The target is gamma-glutamylaminecyclotransferase C from Danio rerio.

Target sequence: MSTHHVFVYGSLKKGQPNHHELLNSNNGQAEFITCAQTKEPYPLVIATKHNIPFLLNVPGSGKQVSGEIYSVDQKMLEFLDWFEKCPDWYQRTSIQLEILKGNGESGRIEEASVYSKINFEPDWLNKPTHESYDTNGDHGLKFVCREDRKDD

Starting binder: QSERERAEAELRRAYEELLALDPGVARMRLFEVYRRLADQLDPADRAKLYALFQELAHAHNQRFPDVEPDN

Structure prediction before any mutation:
Amino acid sequence: MSTHHVFVYGSLKKGQPNHHELLNSNNGQAEFITCAQTKEPYPLVIATKHNIPFLLNVPGSGKQVSGEIYSVDQKMLEFLDWFEKCPDWYQRTSIQLEILKGNGESGRIEEASVYSKINFEPDWLNKPTHESYDTNGDHGLKFVCREDRKDD
Amino acid sequence: QSERERAEAELRRAYEELLALDPGVARMRLFEVYRRLADQLDPADRAKLYALFQELAHAHNQRFPDVEPDN
Repeated sequence: MSTHHVFVYGSLKKGQPNHHELLNSNNGQAEFITCAQTKEPYPLVIATKHNIPFLLNVPGSGKQVSGEIYSVDQKMLEFLDWFEKCPDWYQRTSIQLEILKGNGESGRIEEASVYSKINFEPDWLNKPTHESYDTNGDHGLKFVCREDRKDD
Repeated sequence: QSERERAEAELRRAYEELLALDPGVARMRLFEVYRRLADQLDPADRAKLYALFQELAHAHNQRFPDVEPDN
């Protein structure tokens, strides 16, 4: 069975609003591997009226971004591509990660796929950048789930 | 008509019906149809059905570009 490593930094992380999508076997299979951070800094911003976290594919700017690496099967990868509206909204790109101490070999570099935003409004580069996403973080920009958007 | 050809025809028909009903959710519901149809196919035929799904999804996103994903 072919597997893929995917780095998640936003709403799919453990404890975040969409994590359940990784746990849903109807979507495919996903297994947590380790915590990691981006080797290069990236701008992680919260944008749009739904407060969506975006990793902007501008390496060298922003901060090193923390997240989680999952091993996923082909079904889950297809689901995530659909879920992220890839390639039209997010692009699935390759990213270098540093494994975080206490969950594996500290300092080791791994590659994984990540859903990043290559095309975005230029003024997004003026938004605050984050090291770690939390929907309930001090930024006050709580993520608006799809079901809540329908009610809006 | 092969099993794959039937699945492809059903996927196209489902998309047309979903567009007529509600374009705003058509892409999401089309993925659900794809998954049900794909489960009935061998790996090679599944790959071809997935390519068709991606084509329809891409065309849909171009027609309705303002729908935000959940990420």

All structures and outcomes here are computed predictions, unconfirmed by experiment.

The first mutant changes binder Glu68 to Leu. This loop glutamate hydrogen-bonds to target His50 and rests against Thr48, Ile52 and Trp89. The mutant is predicted to bind neither more strongly nor more weakly than the starting binder, which remains the working design. Its placement is too uncertain to explain why.

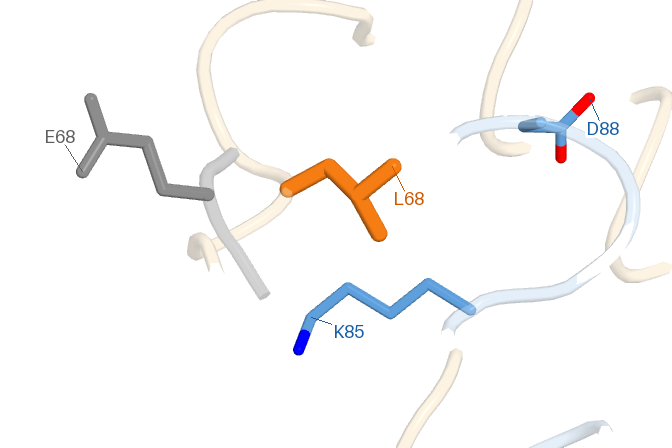
Glu68 to Leu near target Lys85 and Asp88, with the old binder overlaid on the new pose (old side chain gray, new orange, target blue). In every panel, a dashed line is a polar contact in that particular model; a bond that most other predictions lack is treated as absent in the text.

Next, binder Ala9 to Val accompanies Asp70 to Asn. Ala9, in helix 1, makes no lasting contact, while loop Asp70 touches target Phe83 and forms salt bridges with Arg146 and Arg149. The pair is computed to be binding-neutral and is dropped. Asn70 bonds through its backbone to target Asn18 and Phe83, perhaps offsetting the lost bridges.

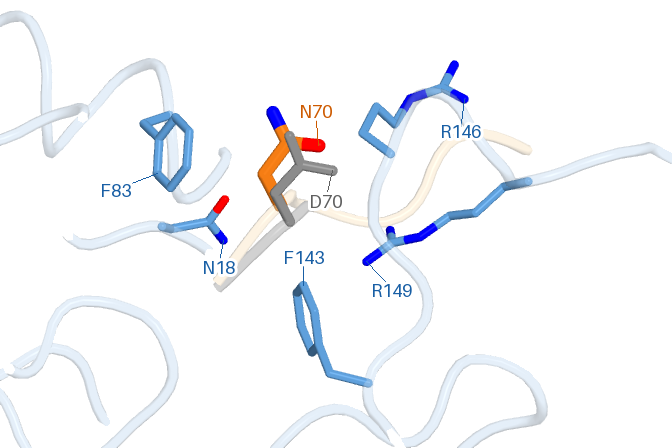
Asp70 to Asn, with target Asn18, Phe83, Arg146 and Arg149.

Phe31 to Leu replaces a ring in binder helix 2 that lies against target Phe79 and Trp82. By prediction, this mutant may well bind as tightly as the working design, which stays unchanged. No reliable pose shows whether leucine fills the same space.

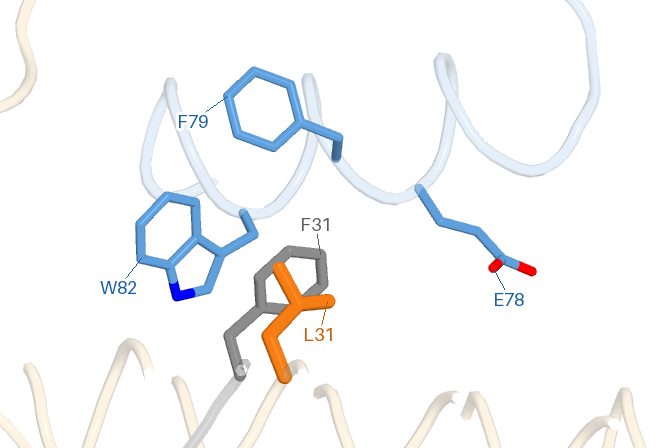
Phe31 to Leu, with target Glu78, Phe79 and Trp82.

Arg27 to Asp reverses a charge in binder helix 2, where arginine bonds to the backbone of target Trp82 and leans on Lys85. In silico, the substitution should raise affinity, and it is kept. Asp27 bonds through its own backbone to target Trp82 and forms a salt bridge with Arg146, a plausible source of the gain.

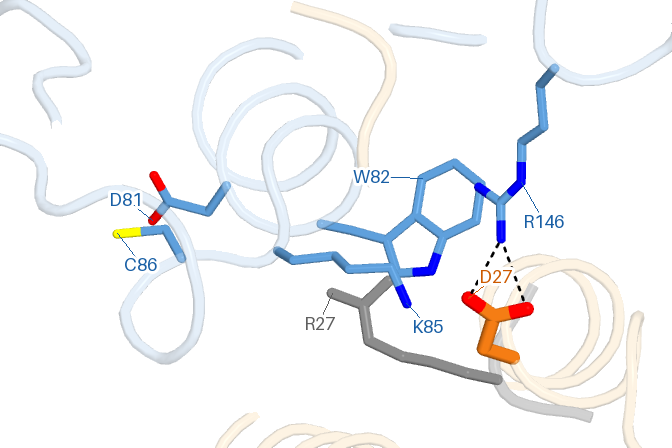
Arg27 to Asp, with target Trp82, Lys85 and Arg146.

Binder Phe31 to Leu is now built from this working design, where the ring touches target Glu78, Phe79 and Trp82. The mutant is the weaker predicted binder and is discarded. Leucine still meets both aromatic residues but loses Glu78, and binder Arg35 shifts its contacts. The larger ring probably fits better in this background.

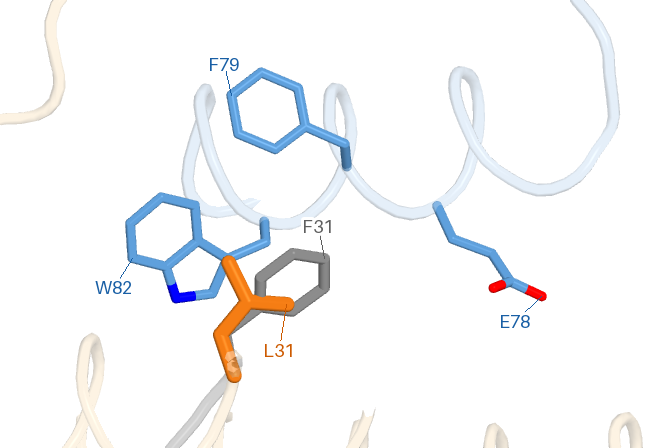
Phe31 to Leu, beside target Glu78, Phe79 and Trp82.

Binder Asp27 to Arg comes with Arg46 to His. Asp27 engages target Trp82 and Arg146, while Arg46, in helix 3, has no regular partner. The pair is predicted to disfavor binding and is rejected. Arg27 returns to target Lys85, and His46 makes no lasting contact. Losing the salt bridge may contribute, although neither substitution is isolated here.

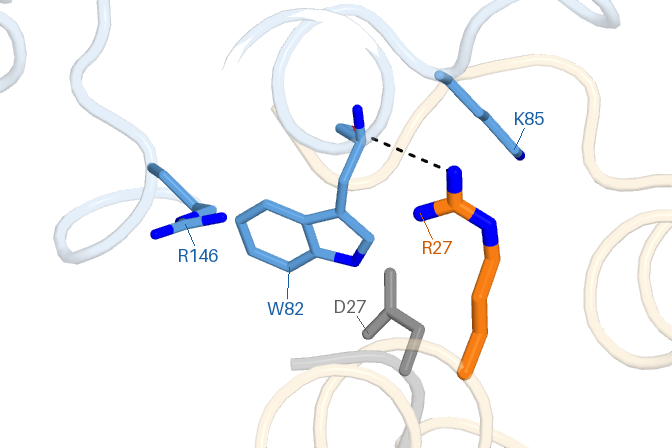
Asp27 to Arg, with target Trp82, Lys85 and Arg146.

Asp70 to Pro replaces a binder residue that now touches target Phe83 and Arg146, pairs with Arg149 and bonds through its backbone to Ser11. The modelled mutant may well bind slightly more tightly, and it becomes the working design. Proline retains the packing and offers target Arg149 a backbone hydrogen bond. Its ring may help by stiffening the loop.

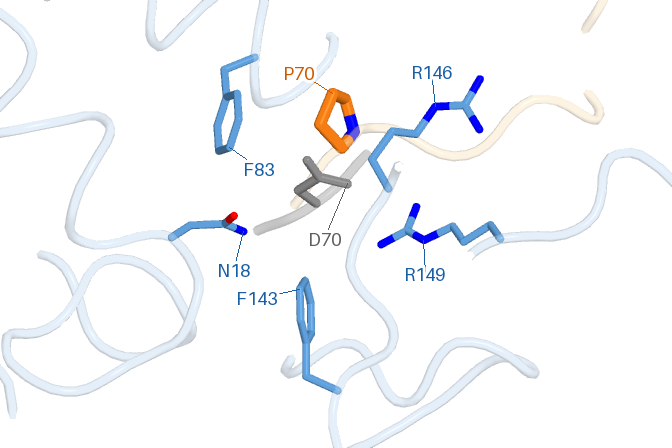
Asp70 to Pro, with target Phe83, Arg146 and Arg149.

His58 to Arg alters binder helix 3, where histidine sits against target Asp88 and hydrogen-bonds to it. In silico, this should lower affinity, so His58 stays. Arginine only grazes target Pro87 and Asp88. Despite its complementary charge, it may be too long to reproduce the bond.

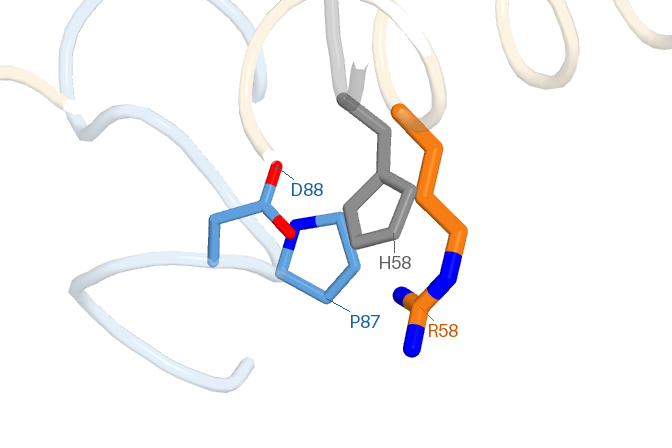
His58 to Arg, with target Pro87 and Asp88.

The next mutant combines binder Met28 to Val, Tyr34 to Ser and Pro70 to Leu. In helix 2, Met28 touches target Trp82 and Tyr34 bonds to target Glu78; Pro70 contacts target Phe83, Arg146 and Arg149. Predicted binding is neither stronger nor weaker, and none is kept. Val28 preserves its contact, Ser34 loses its partner, and Leu70 adds packing against target Trp82 and backbone bonds to Asn18 and Phe83. Gains and losses may cancel.

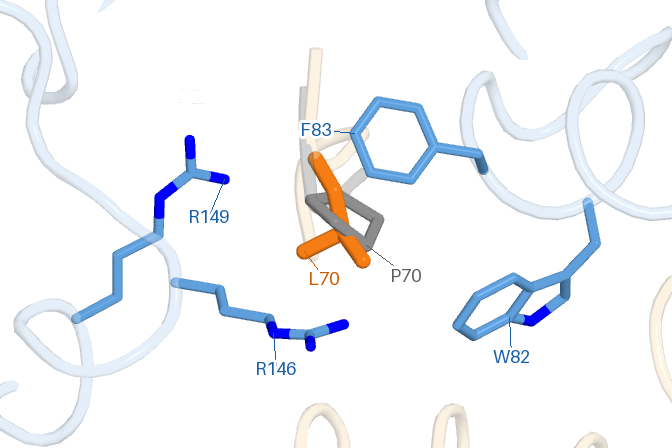
Pro70 to Leu, with target Trp82, Phe83, Arg146 and Arg149.

Binder Asp27 to Arg is then paired with Pro43 to Glu. Asp27 now only brushes target Trp82 and Lys85, and Pro43, in helix 3, has no stable contact. Together they are computed to disfavor binding and are dropped. Arg27 lies against target Lys85, Glu43 skims target Ser2, and binder Glu68 loses its bond to target His50. These shifts identify no single cause.

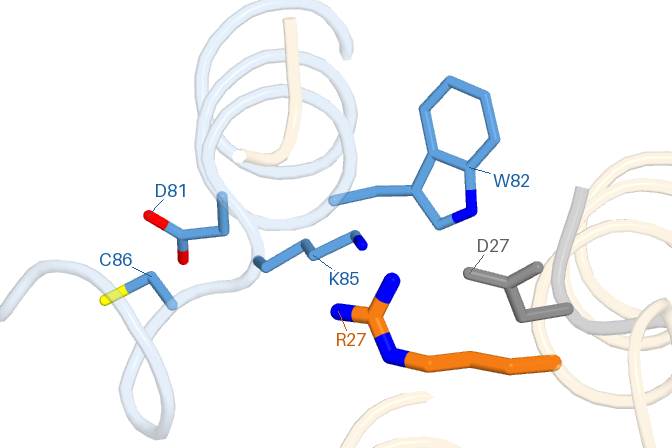
Asp27 to Arg, with target Asp81, Trp82 and Lys85.

Ala20 to Pro and Pro70 to Asp both alter binder loops. Ala20 has no consistent partner, while Pro70 meets target Phe83, Arg146 and Arg149. By prediction, this mutant may well bind more tightly, and both substitutions are carried forward. Asp70 forms salt bridges with both arginines, and binder Asp27 gains contacts with target Trp82. Since aspartate earlier fared slightly worse than proline, Pro20 may help indirectly by stiffening its loop, but it is never tested alone.

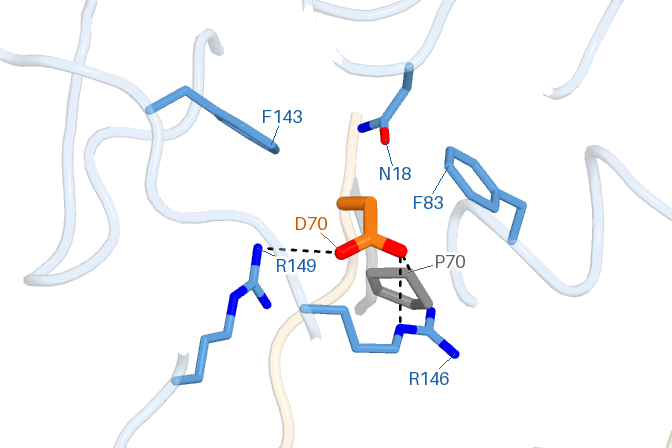
Pro70 to Asp, with target Phe83, Arg146 and Arg149.

Binder Tyr34 to Lys, Phe53 to Met and Asn61 to Lys come together. Tyr34 bonds to target Glu78; in helix 3, Phe53 grazes target Trp82 and Asn61 bonds to target Lys85 and Asp88. In silico, the set should lower affinity greatly, and it is rejected. No dependable pose emerges, so disruption of those hydrogen bonds is only a possible explanation.

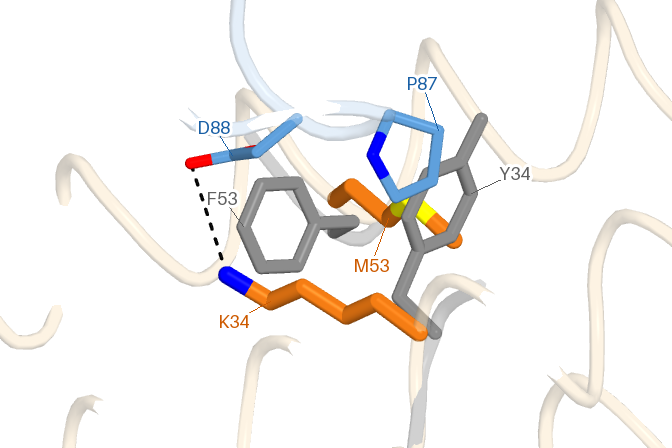
Tyr34 to Lys and Phe53 to Met, with target Pro87 and Asp88 and the old binder overlaid on the new pose.

Another mutant joins binder Asp27 to Arg, Asp66 to Lys and Glu68 to Leu. Asp27 now bonds to target Trp82 and pairs with Lys85, loop Asp66 lacks a lasting contact, and Glu68 engages target Thr48, His50, Ile52, Trp89 and Arg149. The mutant is the stronger predicted binder and becomes the working design. Arg27 lies against target Trp82 and Lys85 and bonds to the former, Lys66 finds no steady partner, and Leu68 makes only glancing contacts. The contacts do not explain the gain, but arginine's earlier losses suggest that the preference at position 27 depends on its surroundings.

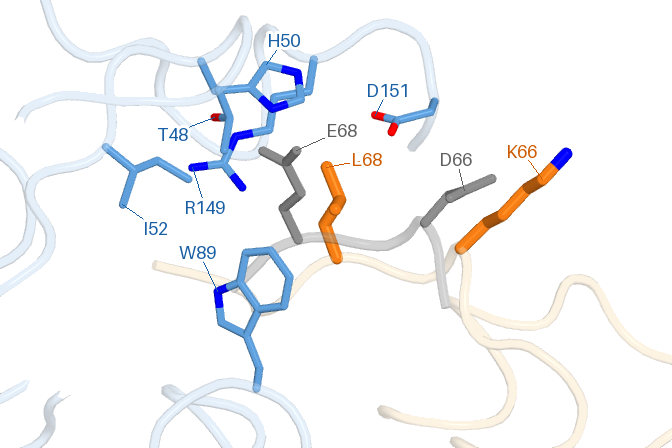
Glu68 to Leu and Asp66 to Lys, with target Thr48, His50, Ile52 and Trp89.

Binder Asp70 to Asn is now made alone. Here the aspartate touches target Trp82 and Phe83 and shares a backbone hydrogen bond with the latter. The substitution is predicted to favor binding slightly and is kept. Asn70 makes the same contacts. With no salt bridge to lose, a neutral amide may cost less to withdraw from water.

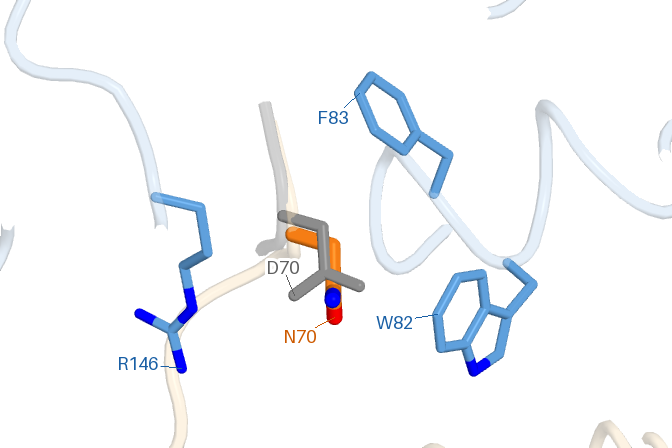
Asp70 to Asn, with target Trp82, Phe83 and Arg146.

Leu68 to Trp enlarges a binder side chain that scarcely reaches target His50, Lys85 and Arg146. The modelled mutant may well bind as tightly as the working design, so leucine stays. Tryptophan settles against target His50, Trp89 and Asp151, but contacts lost elsewhere may offset this.

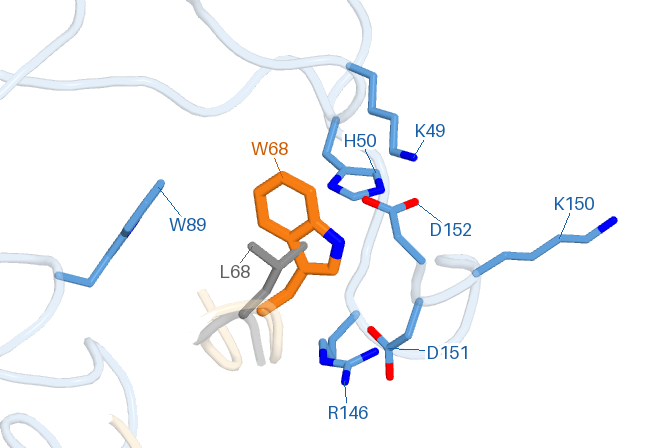
Leu68 to Trp, with target His50, Trp89 and Asp151.

The best design overall carries Ala20 to Pro, Asp66 to Lys, Glu68 to Leu and Asp70 to Asn. It is predicted to bind far better than the starting binder, through a confidently modelled interface.

Final binder: QSERERAEAELRRAYEELLPLDPGVARMRLFEVYRRLADQLDPADRAKLYALFQELAHAHNQRFPKVLPNN

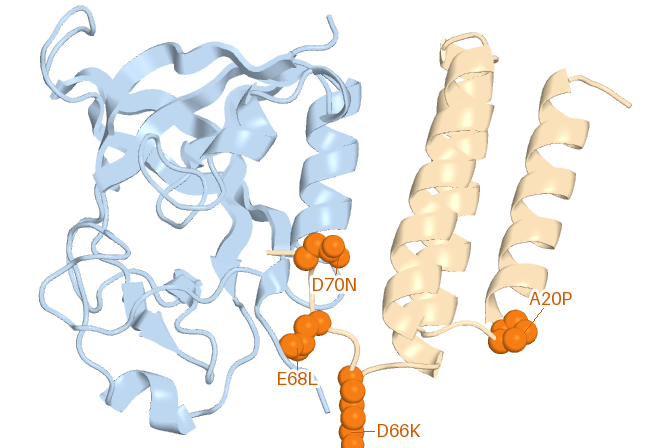
The final complex, with the target pale blue, the binder pale orange and side chains that differ from the start as orange spheres.

Against this target, the predictions favor a binder whose helix 2 covers target Phe79 and Trp82 with nonpolar side chains at positions 28 and 31, preferably an aromatic ring at 31. Hydrogen bonds flank this patch: binder Tyr34 reaches target Glu78, binder Arg35 reaches the target backbone, and binder His58 and Asn61 meet target Asp88. Binder position 27 also engages target Trp82, with aspartate favored in earlier backgrounds and arginine accepted alongside binder Lys66 and Leu68.

In the binder's terminal loop, Val67 and positions 69 to 71 follow target residues 82 to 85 through packing and backbone bonds. Neutral asparagine is slightly preferred at binder position 70 once its salt bridges are absent, and extra bulk at 68 brings no predicted gain. The predictions argue against shrinking binder Phe31, replacing His58 with arginine, or combining lysines at 34 and 61 with methionine at 53. A positive charge near an acidic target residue appears to be no sure replacement for a well-placed hydrogen bond.